Client: How does a small protein grip a helical surface that mixes aromatic side chains, which favor burial, with acidic ones, which need water or a polar partner? My target is an RNA polymerase sigma factor from Bacteroidota, or possibly one domain of it.

Target sequence: MSSDFYTTSILPYSGIIIKICRAYTDTQEDFEDYYQEVCLQIWRSHESFREQSEWSTWVYRISLNVCLTLLKKKKKRNIMSLLTFCLTR

Starting minibinder, 93 residues: GRELSREEREERARRRMERFVRESLEVIRRRGPTEKGYAGFIHLLEHNIKIAVRHPGVKAEVLERVARDRSLPESFRARVARLAAELRRRAAA

The two are predicted to dock like this:
Amino acid sequence: MSSDFYTTSILPYSGIIIKICRAYTDTQEDFEDYYQEVCLQIWRSHESFREQSEWSTWVYRISLNVCLTLLKKKKKRNIMSLLTFCLTR
Amino acid sequence: GRELSREEREERARRRMERFVRESLEVIRRRGPTEKGYAGFIHLLEHNIKIAVRHPGVKAEVLERVARDRSLPESFRARVARLAAELRRRAAA
């Protein structure tokens, strides 16, 4: 029951993940996208943890890195769309 | 220009869910698939659909395709089908 990855490694920290994803998003659409991406990256990467820090610190770092990356991509798309609009007038 | 139509939002949600499932299953495949690995992913799915509540219909469609994939274990497929049915129920409400 408590031996699977989700139960031991994501569920106890879901509150931290949610708080970070809410801090980086304004809409439920973006929140869900960011949250799902964080969970995916933790799932993909958890075997490379093990030695360097507390798991909670590692989850926190992944959550911030993913959310910051996605926010920067969103901002870049918005800037490029605005520039394209201005340049094509 | 920053507004997404309903169709565009649904297509984004579909792609995100497809990617989430595909890449998570790839992790299981690379590690050597086990009952515990599949069970862990089911719990991850359950958690995600509880938190990420929008677009249950398109998410159900993605999971239905997964449940029909005969390359995956029958017990896993049955659990995915139950999650898809729950999402269909939410979409109809």

Consultant: The binder brings two helices and a loop to that surface, offering hydrophobic side chains to the rings and basic ones to the acids. All structures and binding effects here are computed, not measured. Each round is compared with the parent sequence, meaning the best design so far, and every replacement is in the binder.

Client: Take p.Ile51Phe first. Ile51, in the second helix, rests against target Phe31 and Tyr35.

Consultant: That is predicted to bind worse, so the parent sequence stays. The ring keeps target Tyr35 and reaches Ile18 but loses Phe31. It may fit this hydrophobic patch less well than a compact, branched side chain.

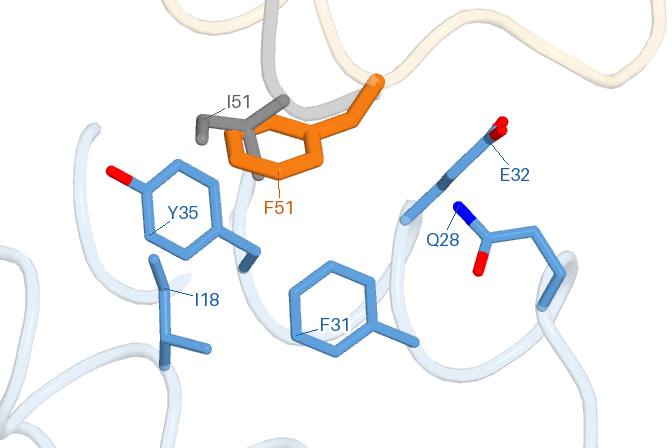
p.Ile51Phe near target Ile18, Phe31 and Tyr35, with the old side chain gray, the new one orange and target residues blue. Each close-up shows one of several predicted models, with close polar atoms joined by dashes; only those that persist from model to model count as bonds in the text.

Client: What about p.Arg16Lys + p.Ala52Ser? Arg16, in the first helix, touches target Gln36 and forms salt bridges with Asp33 and Glu37. Ala52, in the loop, lies against target Glu32.

Consultant: The pair is predicted to bind about the same and is not kept. Lys16 lacks the salt bridges but stays near target Asp33 and Gln36, while Ser52 still meets Glu32. Those bridges seem dispensable, perhaps because water competes for them.

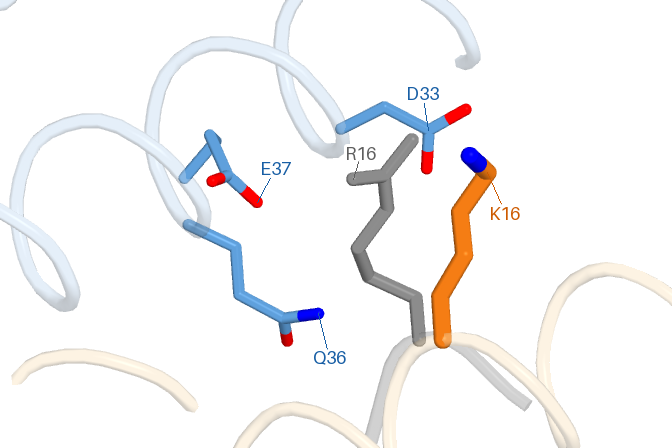
p.Arg16Lys with target Asp33, Gln36 and Glu37.

Client: And p.Arg31Tyr + p.Val53Leu? Arg31, in the first helix, pairs with target Glu47 and hydrogen-bonds to His46 and the Trp43 backbone. Loop residue Val53 has a backbone hydrogen bond with target Glu32.

Consultant: This version is predicted to bind worse and is dropped. Tyr31 merely leans on target Glu47, and Leu53 only grazes Glu32. Both positions lose polar bonds, so either could be responsible.

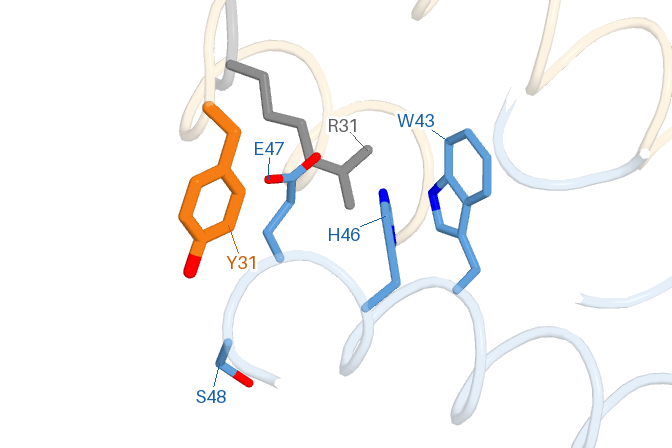
p.Arg31Tyr with target Trp43, His46 and Glu47.

Client: Next is p.Ser24Val. Ser24, in the first helix, lies against target Trp43, with a backbone hydrogen bond to it.

Consultant: It is predicted to bind better and becomes the parent sequence. Val24 keeps both interactions, binder Asn48 gains contact with target Tyr35, and binder Arg16 and Arg31 each lose a salt bridge. Shedding a hydroxyl beside the indole ring may help, but the contacts give no clear explanation.

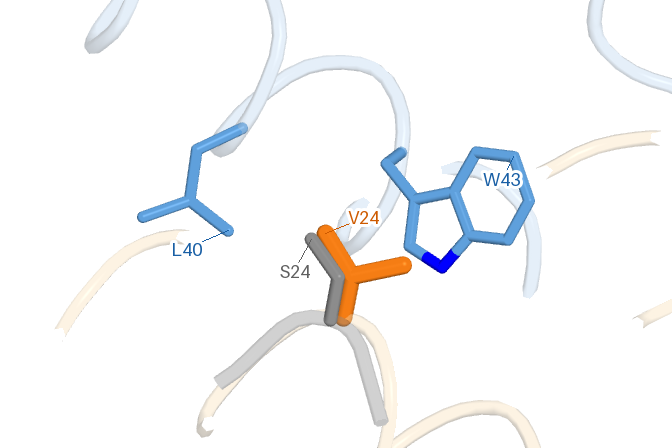
p.Ser24Val with target Leu40 and Trp43.

Client: Then p.Leu44Met + p.His47Asn, in the second helix? Leu44 touches target Tyr6, Cys39 and Trp43. His47 sits against target Tyr6 and Tyr35 and hydrogen-bonds to both.

Consultant: Together they are predicted to bind better, and both join Val24 in the parent sequence. Met44 contacts target Tyr6 and Trp43, Asn47 retains only Tyr6, and binder Lys36 gains a hydrogen bond to target Ser3. Flexible methionine may settle well among the rings, or asparagine may relieve crowding. Neither can be credited alone.

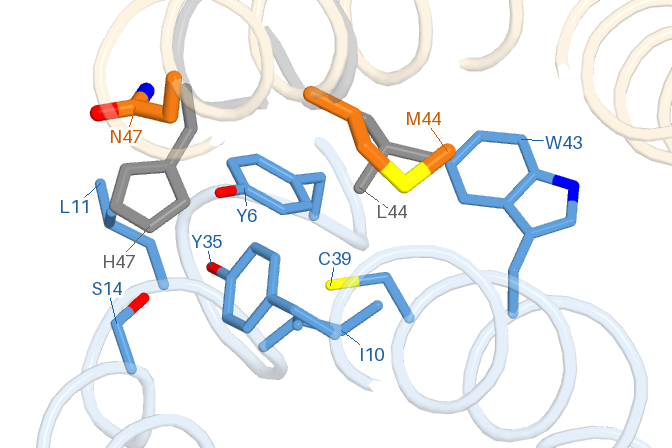
p.Leu44Met + p.His47Asn with target Tyr6, Tyr35, Cys39 and Trp43.

Client: How does p.Lys36Arg fare? Lys36, in the second helix, makes that bond to target Ser3.

Consultant: It is predicted to bind much as before, so lysine stays. Arg36 trades the bond for contact with target Ser3 and Asp4, suggesting that this edge accepts either long, basic side chain.

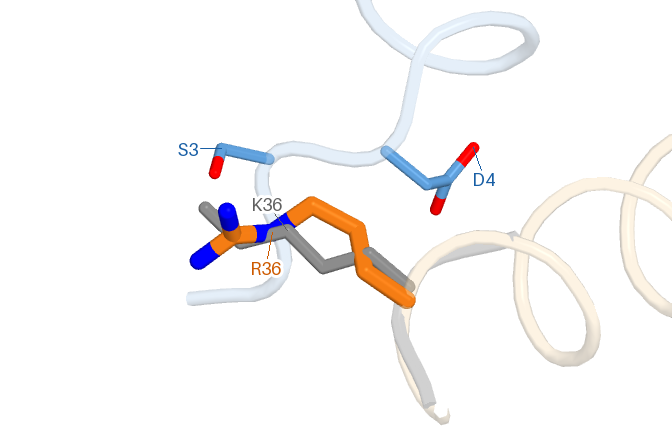
p.Lys36Arg with target Ser3 and Asp4.

Client: Consider p.Phe20Lys. Phe20, in the first helix, lies across target Gln36 and Leu40.

Consultant: The lysine variant is predicted to bind far worse and is discarded. Lys20 hardly reaches either residue, and binder Val24 loses its hydrogen bond to target Trp43. A slender, charged chain probably cannot replace the ring's broad nonpolar face.

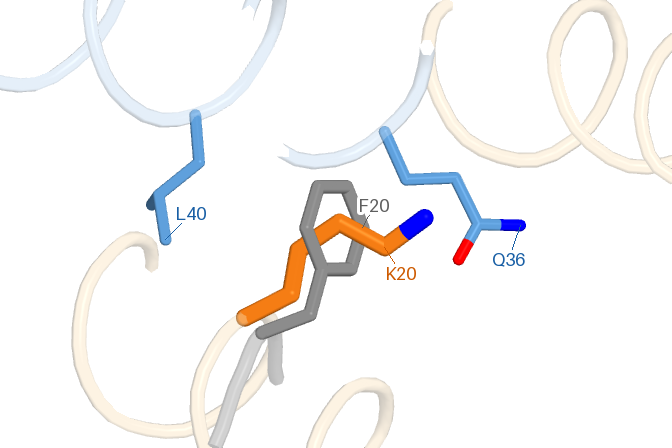
p.Phe20Lys with target Gln36 and Leu40.

Client: What of p.Gly1Ser + p.Arg54Ser? Gly1 has no lasting target contact. Loop residue Arg54 touches target Gln28, Glu29 and Glu32, with a salt bridge to Glu29 and a backbone hydrogen bond to Glu32.

Consultant: This pair is predicted to bind about equally well, and the parent sequence stands. Ser1 remains uninvolved. Ser54 keeps the backbone bond and adds a side-chain bond to target Glu32, while binder Arg9 takes over pairing with Glu29, which may compensate.

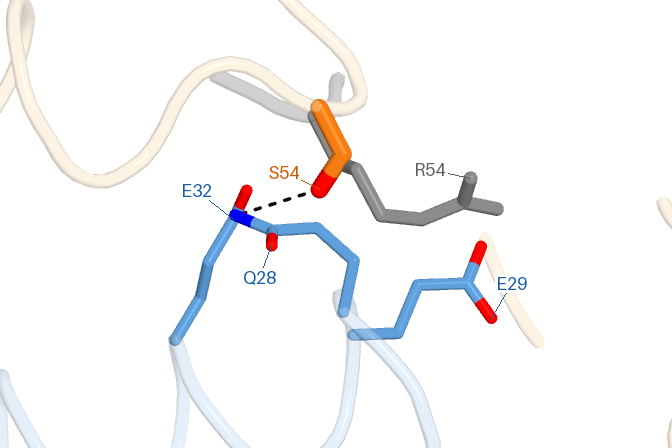
p.Arg54Ser with target Gln28, Glu29 and Glu32.

Client: Now p.Val27Pro + p.Lys36Arg. Val27, in the first helix, contacts target Trp43 and Arg44, and Lys36 bonds to target Ser3.

Consultant: The combination is predicted to bind far worse and is set aside. Pro27 only brushes target Trp43, while Arg36 rests on Ser3. Since p.Lys36Arg alone changes little, proline is the likely cause: it lacks the amide hydrogen that a helix relies on.

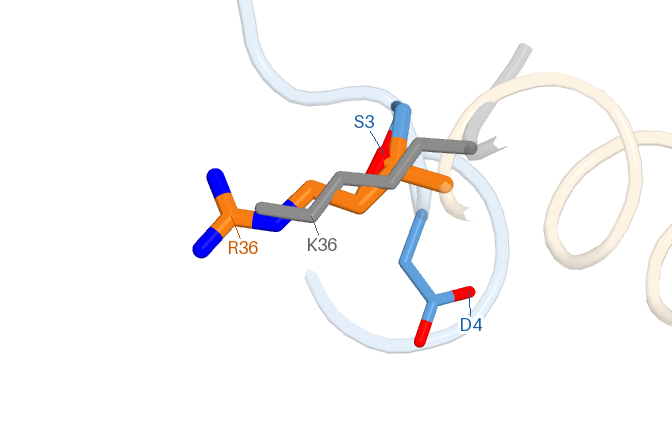
p.Lys36Arg with target Ser3 and Asp4.

Client: And p.Val24Gly + p.Ala52Gly? Val24 touches and hydrogen-bonds to target Trp43, and Ala52 adjoins target Glu32.

Consultant: It is predicted to bind comparably and is not adopted. Gly24 keeps only the backbone bond, Gly52 scarcely meets target Glu32, and binder Phe41 gains contact with target Trp43. Valine's earlier advantage is therefore hard to attribute to its bulk alone.

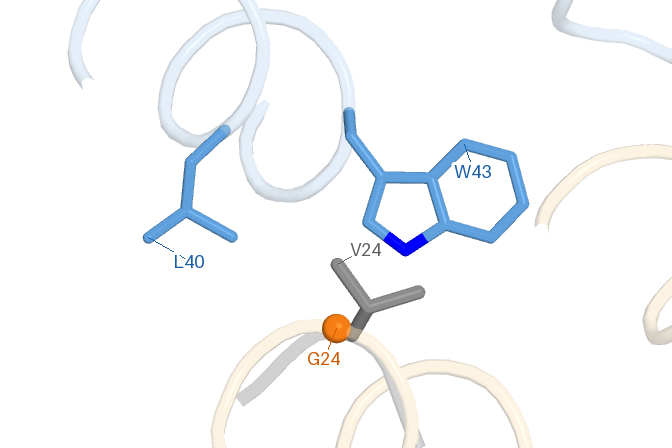
p.Val24Gly with target Leu40 and Trp43.

Client: What happens with p.Phe41Ile? Phe41, in the second helix, just skims target Trp43 in the parent sequence.

Consultant: That design is predicted to bind far worse, so phenylalanine stays. Ile41 actually makes firmer contact with target Trp43, so the interface does not explain the loss. The ring may support the binder's own fold.

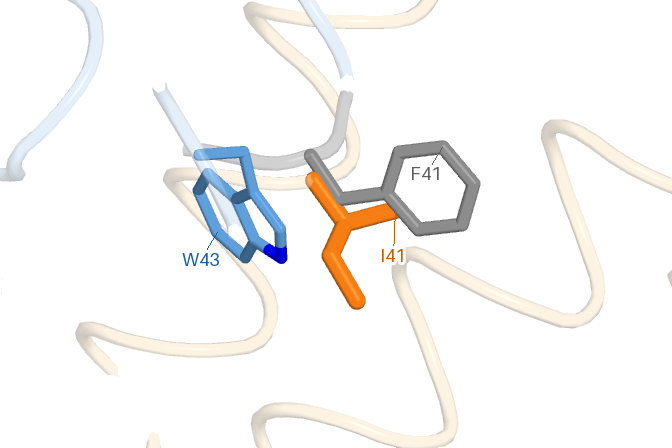
p.Phe41Ile with target Trp43.

Client: How about p.Arg54Ser alone? Arg54 again spans target Gln28, Glu29 and Glu32.

Consultant: It is predicted to bind no differently to speak of, and arginine remains. Once more Ser54 hydrogen-bonds to target Glu32 and binder Arg9 pairs with Glu29. These acids appear to accept alternative partners.

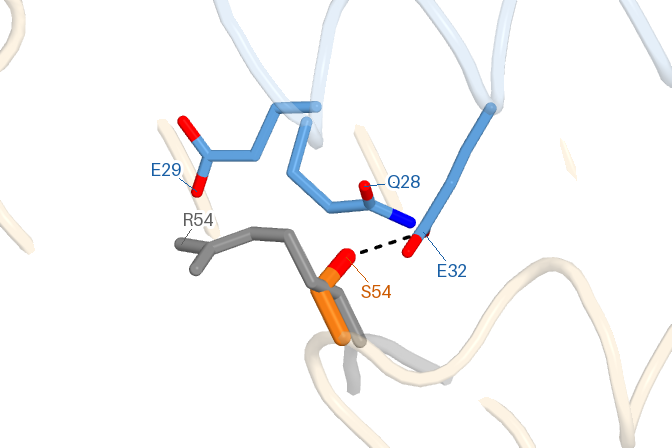
p.Arg54Ser with target Gln28, Glu29 and Glu32.

Client: And p.Ile51Val? In the current parent sequence, Ile51 touches target Ile18, Phe31 and Tyr35.

Consultant: With valine, the design is predicted to bind about as well, leaving the parent sequence unchanged. Val51 reaches the same residues, so a slightly shorter branched side chain seems sufficient.

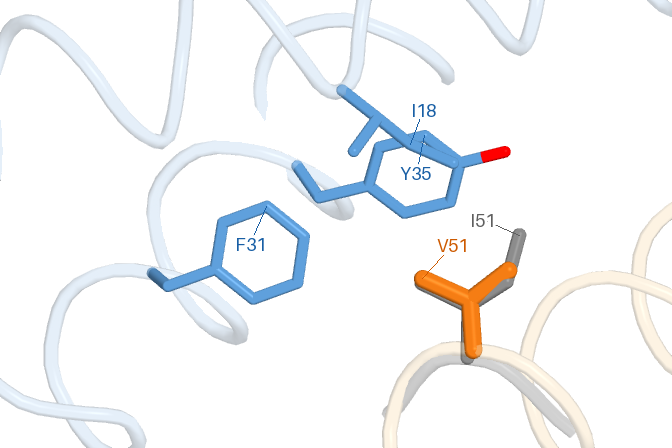
p.Ile51Val with target Ile18, Phe31 and Tyr35.

Client: What about p.Ile28Val? Ile28, in the first helix, sits against target Trp43.

Consultant: This one is predicted to bind worse and is not retained. Val28 makes only glancing contact with target Trp43. Here isoleucine's extra carbon probably supplies the reach to the ring.

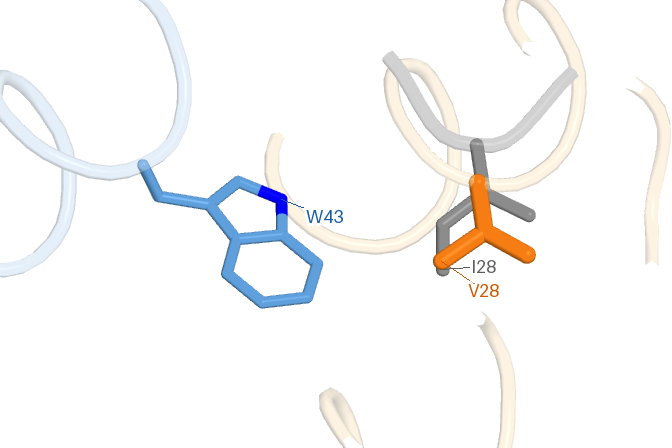
p.Ile28Val with target Trp43.

Client: Take p.Gly1Ser + p.Val27Pro. Gly1 has no stable partner, while Val27 meets target Trp43 and Arg44.

Consultant: It is predicted to bind far worse, and the parent sequence holds. Ser1 faintly touches target Asn78, and Pro27 loses Arg44 and most contact with Trp43. As p.Gly1Ser is tolerated in an earlier pair, suspicion again falls on proline distorting the helix.

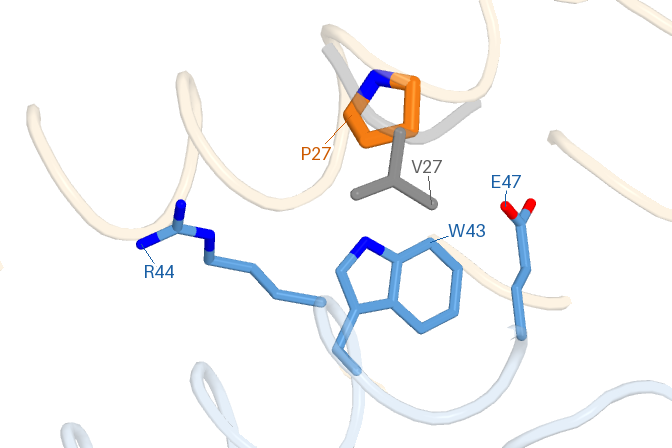
p.Val27Pro with target Trp43, Arg44 and Glu47.

Client: Then p.Gly40Leu + p.Ile51Met? Gly40, in the second helix, lightly touches target Asp4, Tyr6 and Trp43. Ile51 contacts target Ile18, Phe31 and Tyr35.

Consultant: These replacements give a design predicted to bind far worse, so neither is kept. Leu40 presses against target Tyr6 and Trp43, while Met51 retains isoleucine's partners and adds a backbone bond to target Gln28. However, binder Val27 and Arg30 lose target Arg44 and Glu47, respectively. Leucine may wedge the surfaces apart, though methionine could contribute.

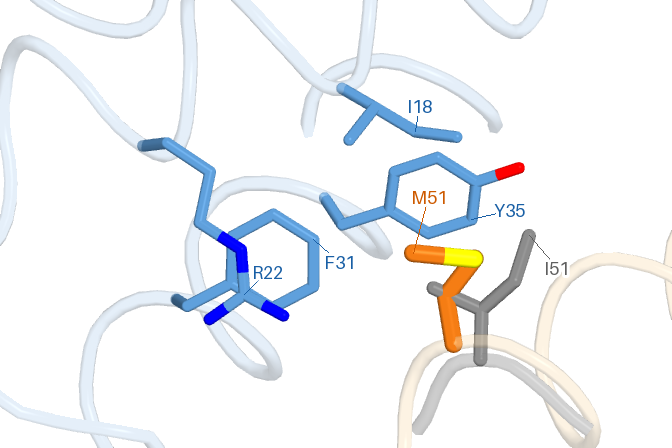
p.Ile51Met with target Ile18, Phe31 and Tyr35.

Client: And p.Ala39Thr? Ala39, in the second helix, has marginal contact with target Asp4.

Consultant: The threonine version is predicted to bind similarly and is not carried forward. Thr39 only grazes target Ser2 and Asp4, so there is probably little to gain or lose.

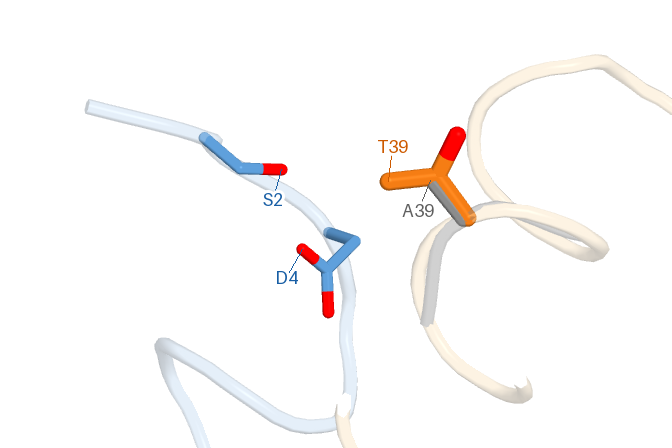
p.Ala39Thr with target Ser2 and Asp4.

Client: What of p.Phe20Leu + p.Gly40Arg? Phe20 covers target Gln36 and Leu40, and Gly40 skirts target Asp4, Tyr6 and Trp43.

Consultant: The result is predicted to bind far worse and is dropped. Leu20 keeps the ring's partners and Arg40 meets target Asp4, Phe5 and Trp43, but binder Val24 loses its hydrogen bond to Trp43. Crowding at binder position 40, a smaller surface at 20, or both could account for it.

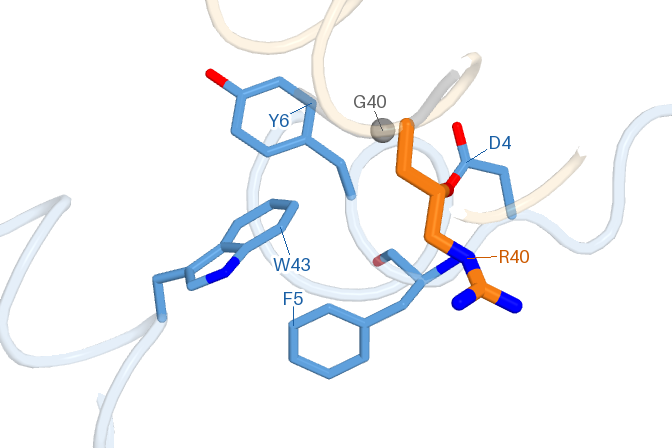
p.Gly40Arg with target Asp4, Phe5, Tyr6 and Trp43.

Client: How does p.Arg31Glu + p.Gly40Asp do? Arg31 is modelled here in a salt bridge with target Glu47, and Gly40 again borders target Asp4, Tyr6 and Trp43.

Consultant: It is predicted to bind far worse, so the parent sequence stays. Glu31 faces target Glu47 and Asp40 approaches target Asp4, setting acid against acid, although Asp40 also touches Phe5 and Trp43 and bonds to the Phe5 backbone. Repulsion and crowding are both plausible, and the replacements cannot be separated.

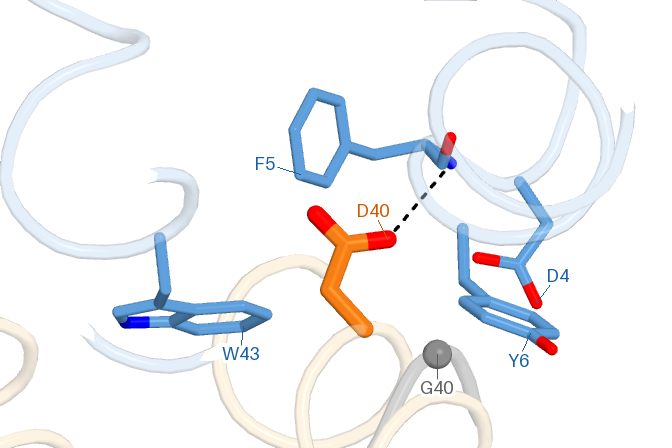
p.Gly40Asp with target Asp4, Phe5, Tyr6 and Trp43.

Client: Which design is best overall?

Consultant: The one carrying p.Ser24Val + p.Leu44Met + p.His47Asn. It is predicted to bind far better than the starting design, with a confidently modelled interface.

Final sequence: GRELSREEREERARRRMERFVREVLEVIRRRGPTEKGYAGFIHMLENNIKIAVRHPGVKAEVLERVARDRSLPESFRARVARLAAELRRRAAA

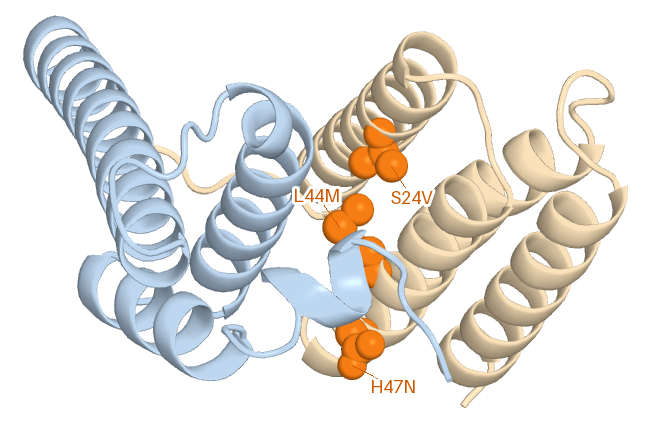
The whole final complex, with the target pale blue, the binder pale orange and side chains that differ from the start as orange spheres.

Client: What does this target want from a binder?

Consultant: The predictions favor nonpolar cover for target Trp43 and Leu40, supplied by binder Phe20, Val27 and a full-length Ile28. They favor valine over serine at binder position 24, although glycine is tolerated in one pair. Binder Met44 and Asn47 are favored together beside target Tyr6, and binder position 51 suits isoleucine or valine against target Ile18, Phe31 and Tyr35. Binder Phe41 is worth keeping despite its slight contact.

Around the target's acids, the predictions allow some latitude at binder positions 16, 36, 39, 52 and 54. They lean toward arginine at 31 and glycine at 40, though both are only ever replaced alongside other residues. They argue against lysine at binder position 20, proline at 27, phenylalanine at 51 and, more tentatively, added bulk at 40 or acids facing target Asp4 and Glu47.